Mutational analysis of a minibinder against an Actinomycetota glycolipid-binding protein

The target is a glycolipid-binding protein from Actinomycetota, or possibly one domain of it: MSTFVDPPRQLAWRHQGLREGFEVVFTEPRWTIEGATTAVEERAAFAVQYAIDLTPDWVTRGARVASFGREVHLLADGDGHWHVDGVPDPALDGVFDVDLESSAFTNAFPVHRLALAVGESADAPAAWVRRDTLAVQRLEQRYTRLPDDPQGRSRFDYWSPDLACELVYDEFGLVLDYPGIAVRAPV

The starting design is a helical minibinder of 64 residues: VERFERQLERVLRRAEEKGRNTARAERHQRAILRRLERSGPGGEEEEERALRNLDRLEEAFDER

The site combines a nonpolar patch (target Leu163, Cys165, Pro179 and Ile181) with the exposed backbone of a strand and several acidic side chains. From its second helix, the binder sets His28 on the patch. Its third helix reaches the strand through Asn53 and presents arginines to target Asp157, Glu166 and Asp177. All structures and binding outcomes here are computational estimates, and none has been measured. Each mutant is compared with the parent sequence, meaning the best design up to that point.

1. N53S scores far above the starting design and becomes the parent sequence. Binder Asn53 lies against target Ala164, Cys165 and Glu166 and hydrogen-bonds to the Glu166 backbone. Serine keeps that bond while resting only against Cys165, and binder Arg35 gains contact with target Pro179. A smaller polar side chain probably lets the helix sit more comfortably along the strand.

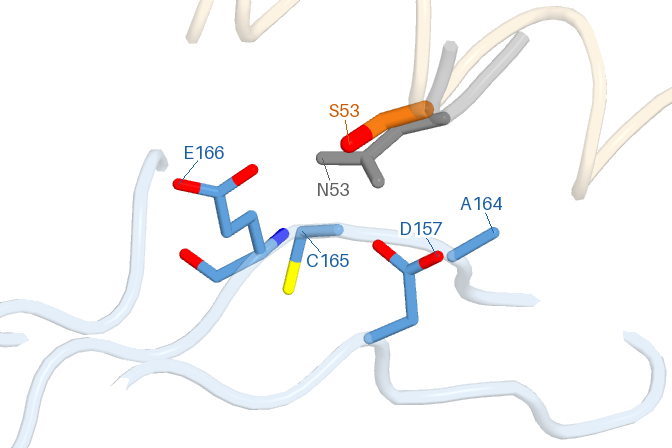
N53S beside target Ala164, Cys165 and Glu166, with the old side chain gray, the new one orange and target residues blue. Each close-up shows one of several predicted models, with close polar atoms joined by dashes; only those that persist from model to model count as bonds in the text.

2. H28V underperforms the parent sequence in silico. Valine retains target Leu163 and Ile181 and reaches Leu18, but gives up histidine's contacts with Cys165 and Gly180 and its hydrogen bond to the Pro179 backbone. Binder Gln29 also loses its bond to the backbone of target Ala164. The patch appears to reward a polar ring over a short, purely nonpolar group.

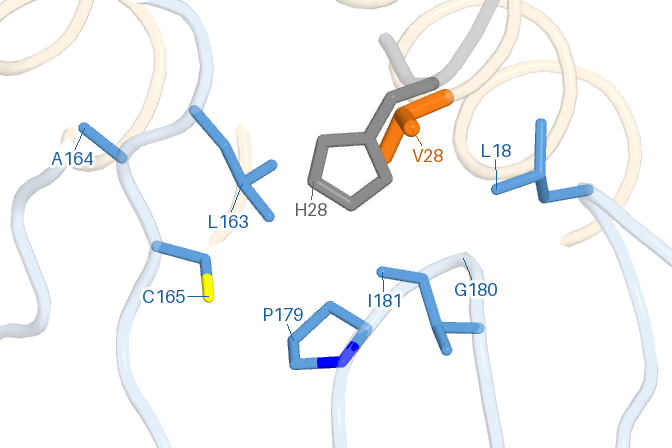
H28V among target Leu18, Leu163, Cys165, Pro179 and Ile181.

3. With R49E+D62E+E63R+R64Q, predicted affinity decreases. Binder Arg49 forms salt bridges with target Glu166 and Asp177, whereas glutamate pairs with target Arg155 but brings a negative charge close to Glu166. At the binder's C-terminus, Arg63 meets target Trp159, Gln64 bonds to the Pro161 backbone, and Glu62 has no lasting partner. The charge reversal at 49 is a plausible cause, though it is not isolated.

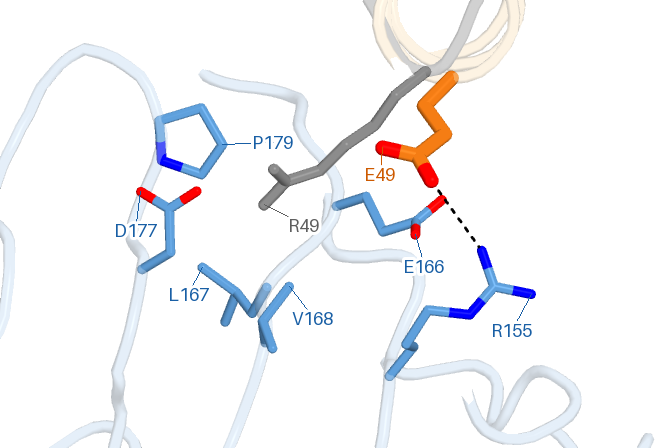
R49E near target Arg155, Glu166 and Asp177.

4. A31I is far less likely to bind, by the model. Binder Ala31 sits against target Gly17, and isoleucine extends that contact to Leu18. On the neighbouring helix, binder Arg49 loses its bond to the target Glu166 backbone and its salt bridge with Asp177. The likeliest reading is that a branched side chain is too bulky where the helix passes the target loop.

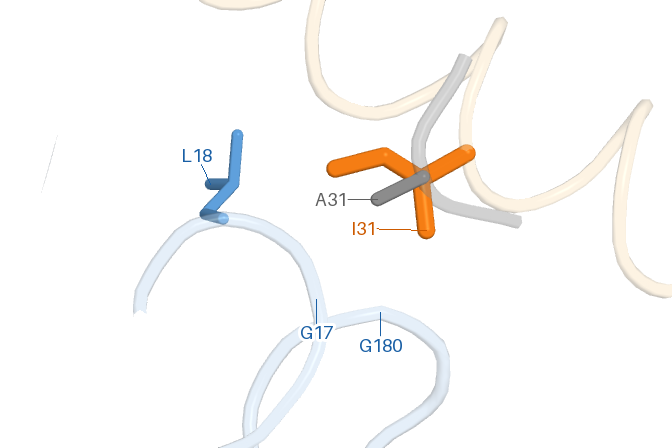
A31I with target Gly17, Leu18 and Gly180.

5. R27L scores level with the parent sequence, which is retained. Leucine gives up the salt bridge to target Glu42, but still lies against that residue and adds Leu18, so nonpolar contact may offset the lost charge pair. Binder Arg49 loses the same interactions as in A31I, suggesting that they do not account for that mutant's large decline.

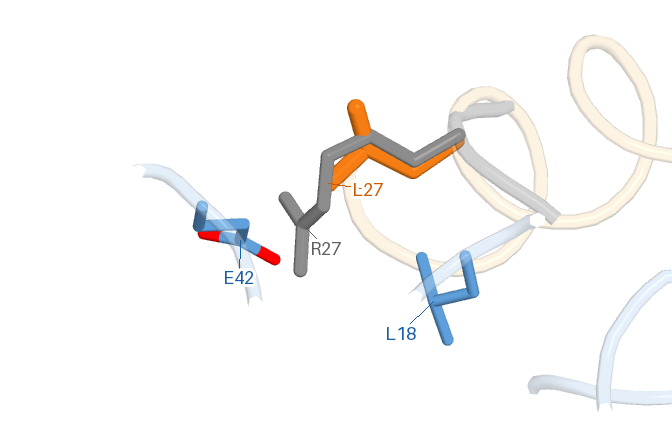
R27L beside target Leu18 and Glu42.

6. R49W sharply decreases predicted affinity. Tryptophan still touches target Glu166, but replaces neither arginine's salt bridges nor its backbone hydrogen bond. Binder Ser53 also loses its own bond to the Glu166 backbone, which suggests that the large ring disturbs the seating of the helix on the strand.

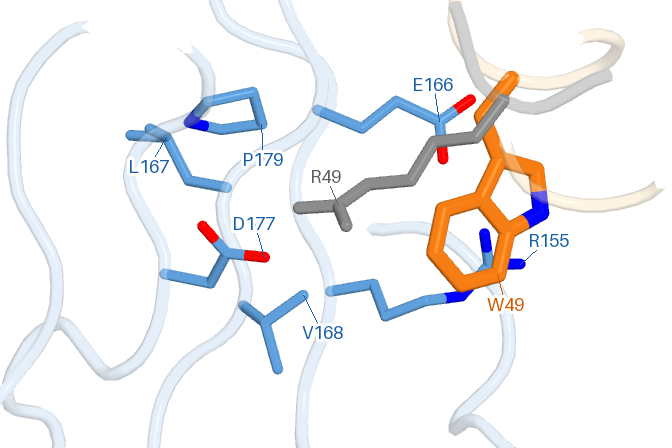
R49W near target Glu166, Asp177 and Pro179.

7. A25Y scores below the parent sequence. Binder Ala25 only grazes target Asp162, while tyrosine lies along Pro161, Asp162 and Leu163 and hydrogen-bonds to Trp159 and the backbones of Ser160 and Pro161. Binder Arg24 gains a salt bridge with target Asp162, and binder Arg64 leaves Pro161. The interface looks richer, so the contacts do not explain the decline.

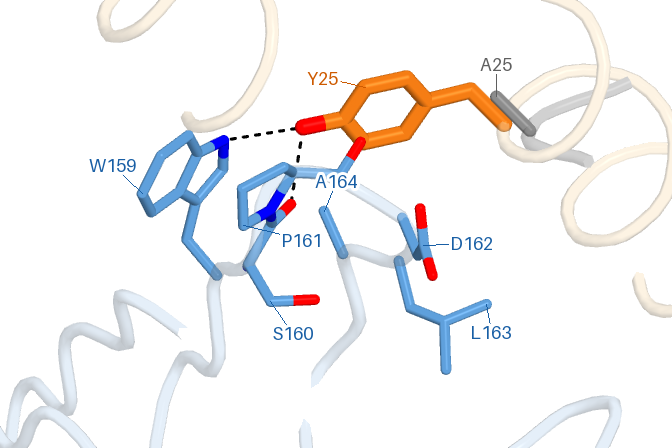
A25Y alongside target Trp159 through Ala164.

8. T22I+H28Y+R52E+E63R underperforms by a wide margin in silico. Binder Tyr28 touches target Leu18, Leu163 and Ile181 but lacks histidine's bond to the Pro179 backbone. Reversing the charge at binder position 52 removes a salt bridge with target Glu166, while binder Ile22 and Arg63 make little or no contact. Either polar loss could matter, and this mutant cannot separate them.

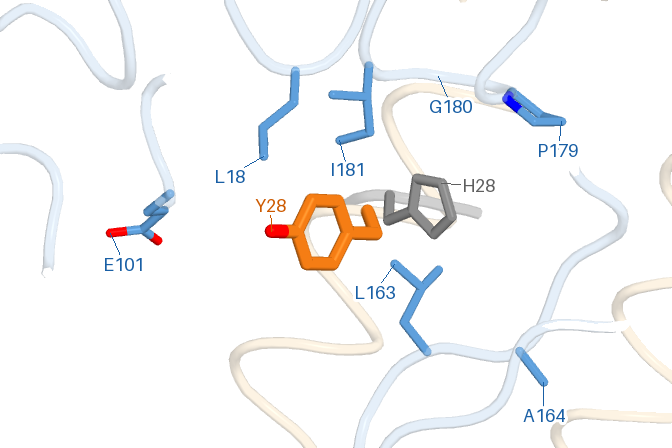
H28Y among target Leu18, Leu163, Pro179 and Ile181.

9. A31E+I32L+R49K+R52K scores far below the parent sequence. The binder shifts on the target, with its Glu31 meeting target Gln16, Pro179 and Gly180 in place of Gly17, and its Leu32 remaining on Pro179. Neither lysine holds a steady contact, so preserving charge does not preserve the salt bridges here. Crowding at position 31 would agree with A31I, but the cause remains unresolved.

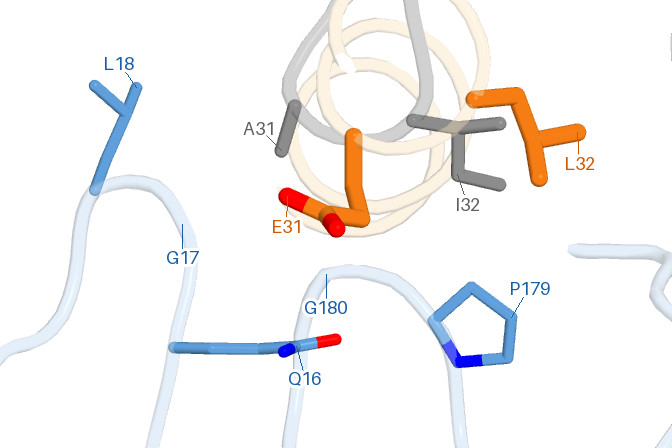
A31E+I32L with target Gln16, Gly17, Pro179 and Gly180.

10. A25I increases predicted affinity and is carried forward. Isoleucine turns alanine's glancing contact with target Asp162 into a close fit, and binder Asn21 joins it there. The gain comes although binder Arg49 again loses its links to target Asp177 and the Glu166 backbone. Together with A25Y, this suggests that moderate bulk suits the space beside this loop better than a long aromatic group.

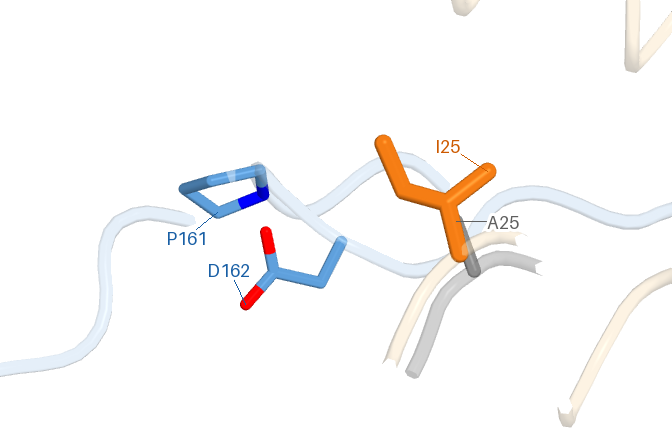
A25I beside target Pro161 and Asp162.

11. T22P+I25A+P41D+G43S is less likely to bind, by the model. Restoring alanine loosens the contact with target Asp162, which binder Asn21 also leaves. Binder positions 22, 41 and 43 have no stable target contact before or after. The reversion probably contributes, given the previous mutant, though the other mutations could affect the binder's fold.

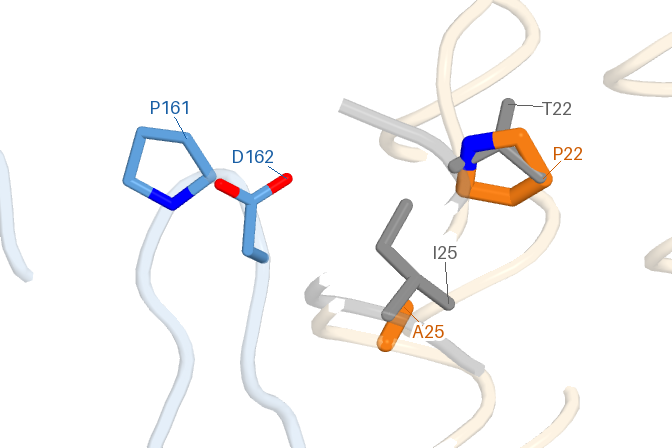
I25A+T22P with target Pro161 and Asp162.

12. For R24P+H28W+R49E+R52N, predicted affinity decreases steeply. The mutant cannot be placed reliably on the target, so its contacts are unknown. The replaced binder residues include Arg24, paired with target Glu101, His28 on the nonpolar patch, and Arg49, paired with target Glu166. Proline may also distort the second helix, but no single mutation can be blamed.

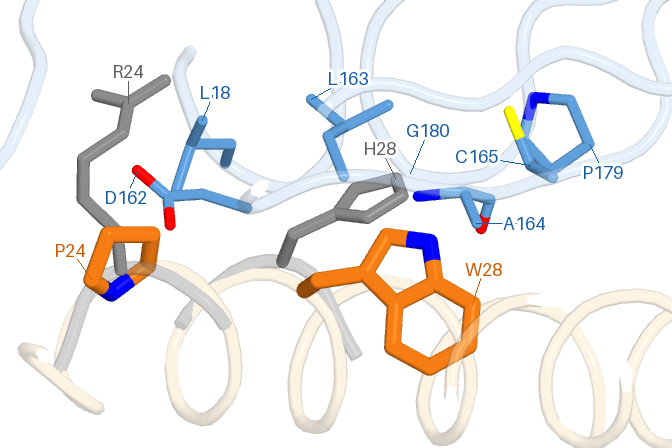
H28W+R24P laid onto the earlier design's pose, near target Asp162, Leu163 and Pro179.

13. R27A+H28Y+R49S+R56M outperforms the parent sequence in silico and replaces it. Binder Tyr28 lies against target Leu163, Pro179, Gly180 and Ile181 and, unlike in mutant 8, keeps the hydrogen bond to the Pro179 backbone. The replaced arginines give up their salt bridges, but binder Ser49 hydrogen-bonds to target Glu166, Met56 rests on target Asp157, and Ala27 still brushes target Leu18 and Glu42. Binder Arg52 takes over the charge pairing with Asp157. These compensations may explain the result, although the gain belongs to the set as a whole.

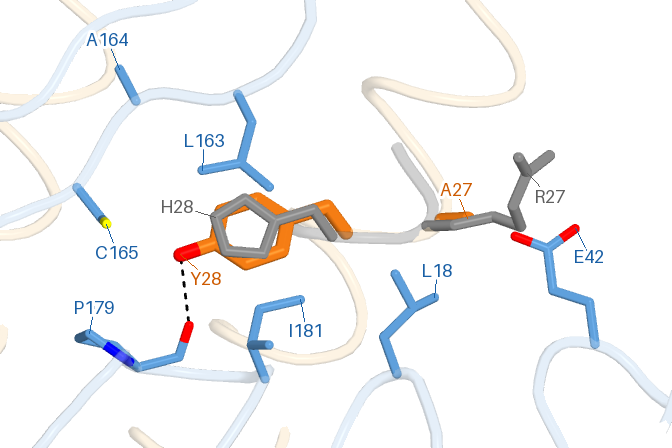
H28Y+R27A among target Leu18, Glu42, Leu163, Pro179 and Ile181.

14. R24K leaves predicted affinity essentially unchanged and is not adopted. Lysine keeps the salt bridge with target Glu101 and the contact with Asp162, adds a bridge to Glu41, and remains near the like charge of Arg131. Either basic side chain seems adequate on this surface of mixed charge.

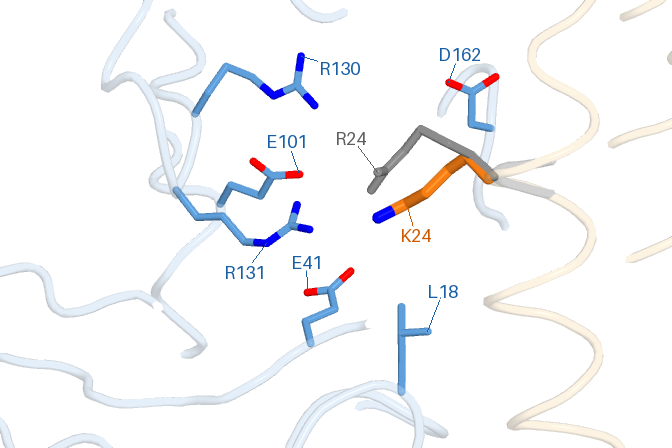
R24K near target Glu41, Glu101, Arg131 and Asp162.

15. Q29H+I32K+L57A+E63L scores far below the parent sequence. No dependable arrangement of the complex emerges, leaving only the old contacts to interpret. Binder Ile32 rests on target Pro179 and binder Leu57 on target Asp162, whereas Gln29 and Glu63 scarcely reach the target. Adding charge at 32 and shortening 57 could weaken the interface or the binder's core, but their effects are not separable.

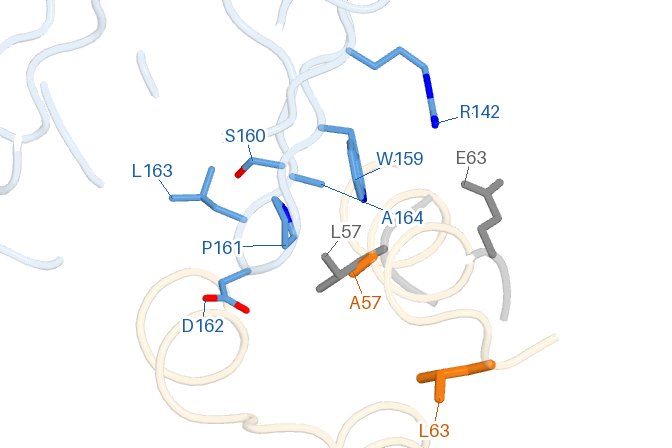
L57A+E63L laid onto the earlier design's pose, near target Arg142, Trp159 and Asp162.

The best design overall is mutant 13, which carries A25I+R27A+H28Y+R49S+N53S+R56M, scores far above the starting design and has a confidently predicted interface: VERFERQLERVLRRAEEKGRNTARIEAYQRAILRRLERSGPGGEEEEESALRSLDMLEEAFDER

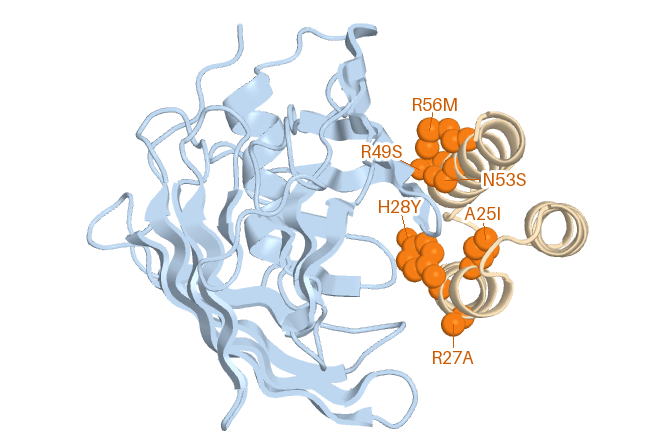
The final complex, with the target pale blue, the binder pale orange and the side chains that differ from the start as orange spheres.

For this target, the predictions favor a polar ring at binder position 28, histidine or tyrosine, seated so that it covers target Leu163 and Ile181 and hydrogen-bonds to the Pro179 backbone. Around it they favor a close match in size: alanine at 31 against target Gly17, isoleucine at 25 against target Asp162, and serine at 53 against the strand, the largest predicted gain from a single mutation. The best design also keeps binder Ile32, Leu57 and Ala60 against target Pro179, Asp162 and Trp159, respectively, although none is tested alone.

Basic residues at binder positions 24, 35 and 52 complement target Glu101, Asp177, Asp157 and Glu166, but not every salt bridge is needed. Position 27 tolerates a neutral residue, and serine at 49 and methionine at 56 serve within a favorable combination. The predictions argue against valine at 28, added bulk at 31, tyrosine at 25 and tryptophan at 49. Less certainly, because these occur only alongside other mutations, they disfavor acidic residues at 49 or 52, proline in the second helix, and the loss of large nonpolar side chains at 32 and 57.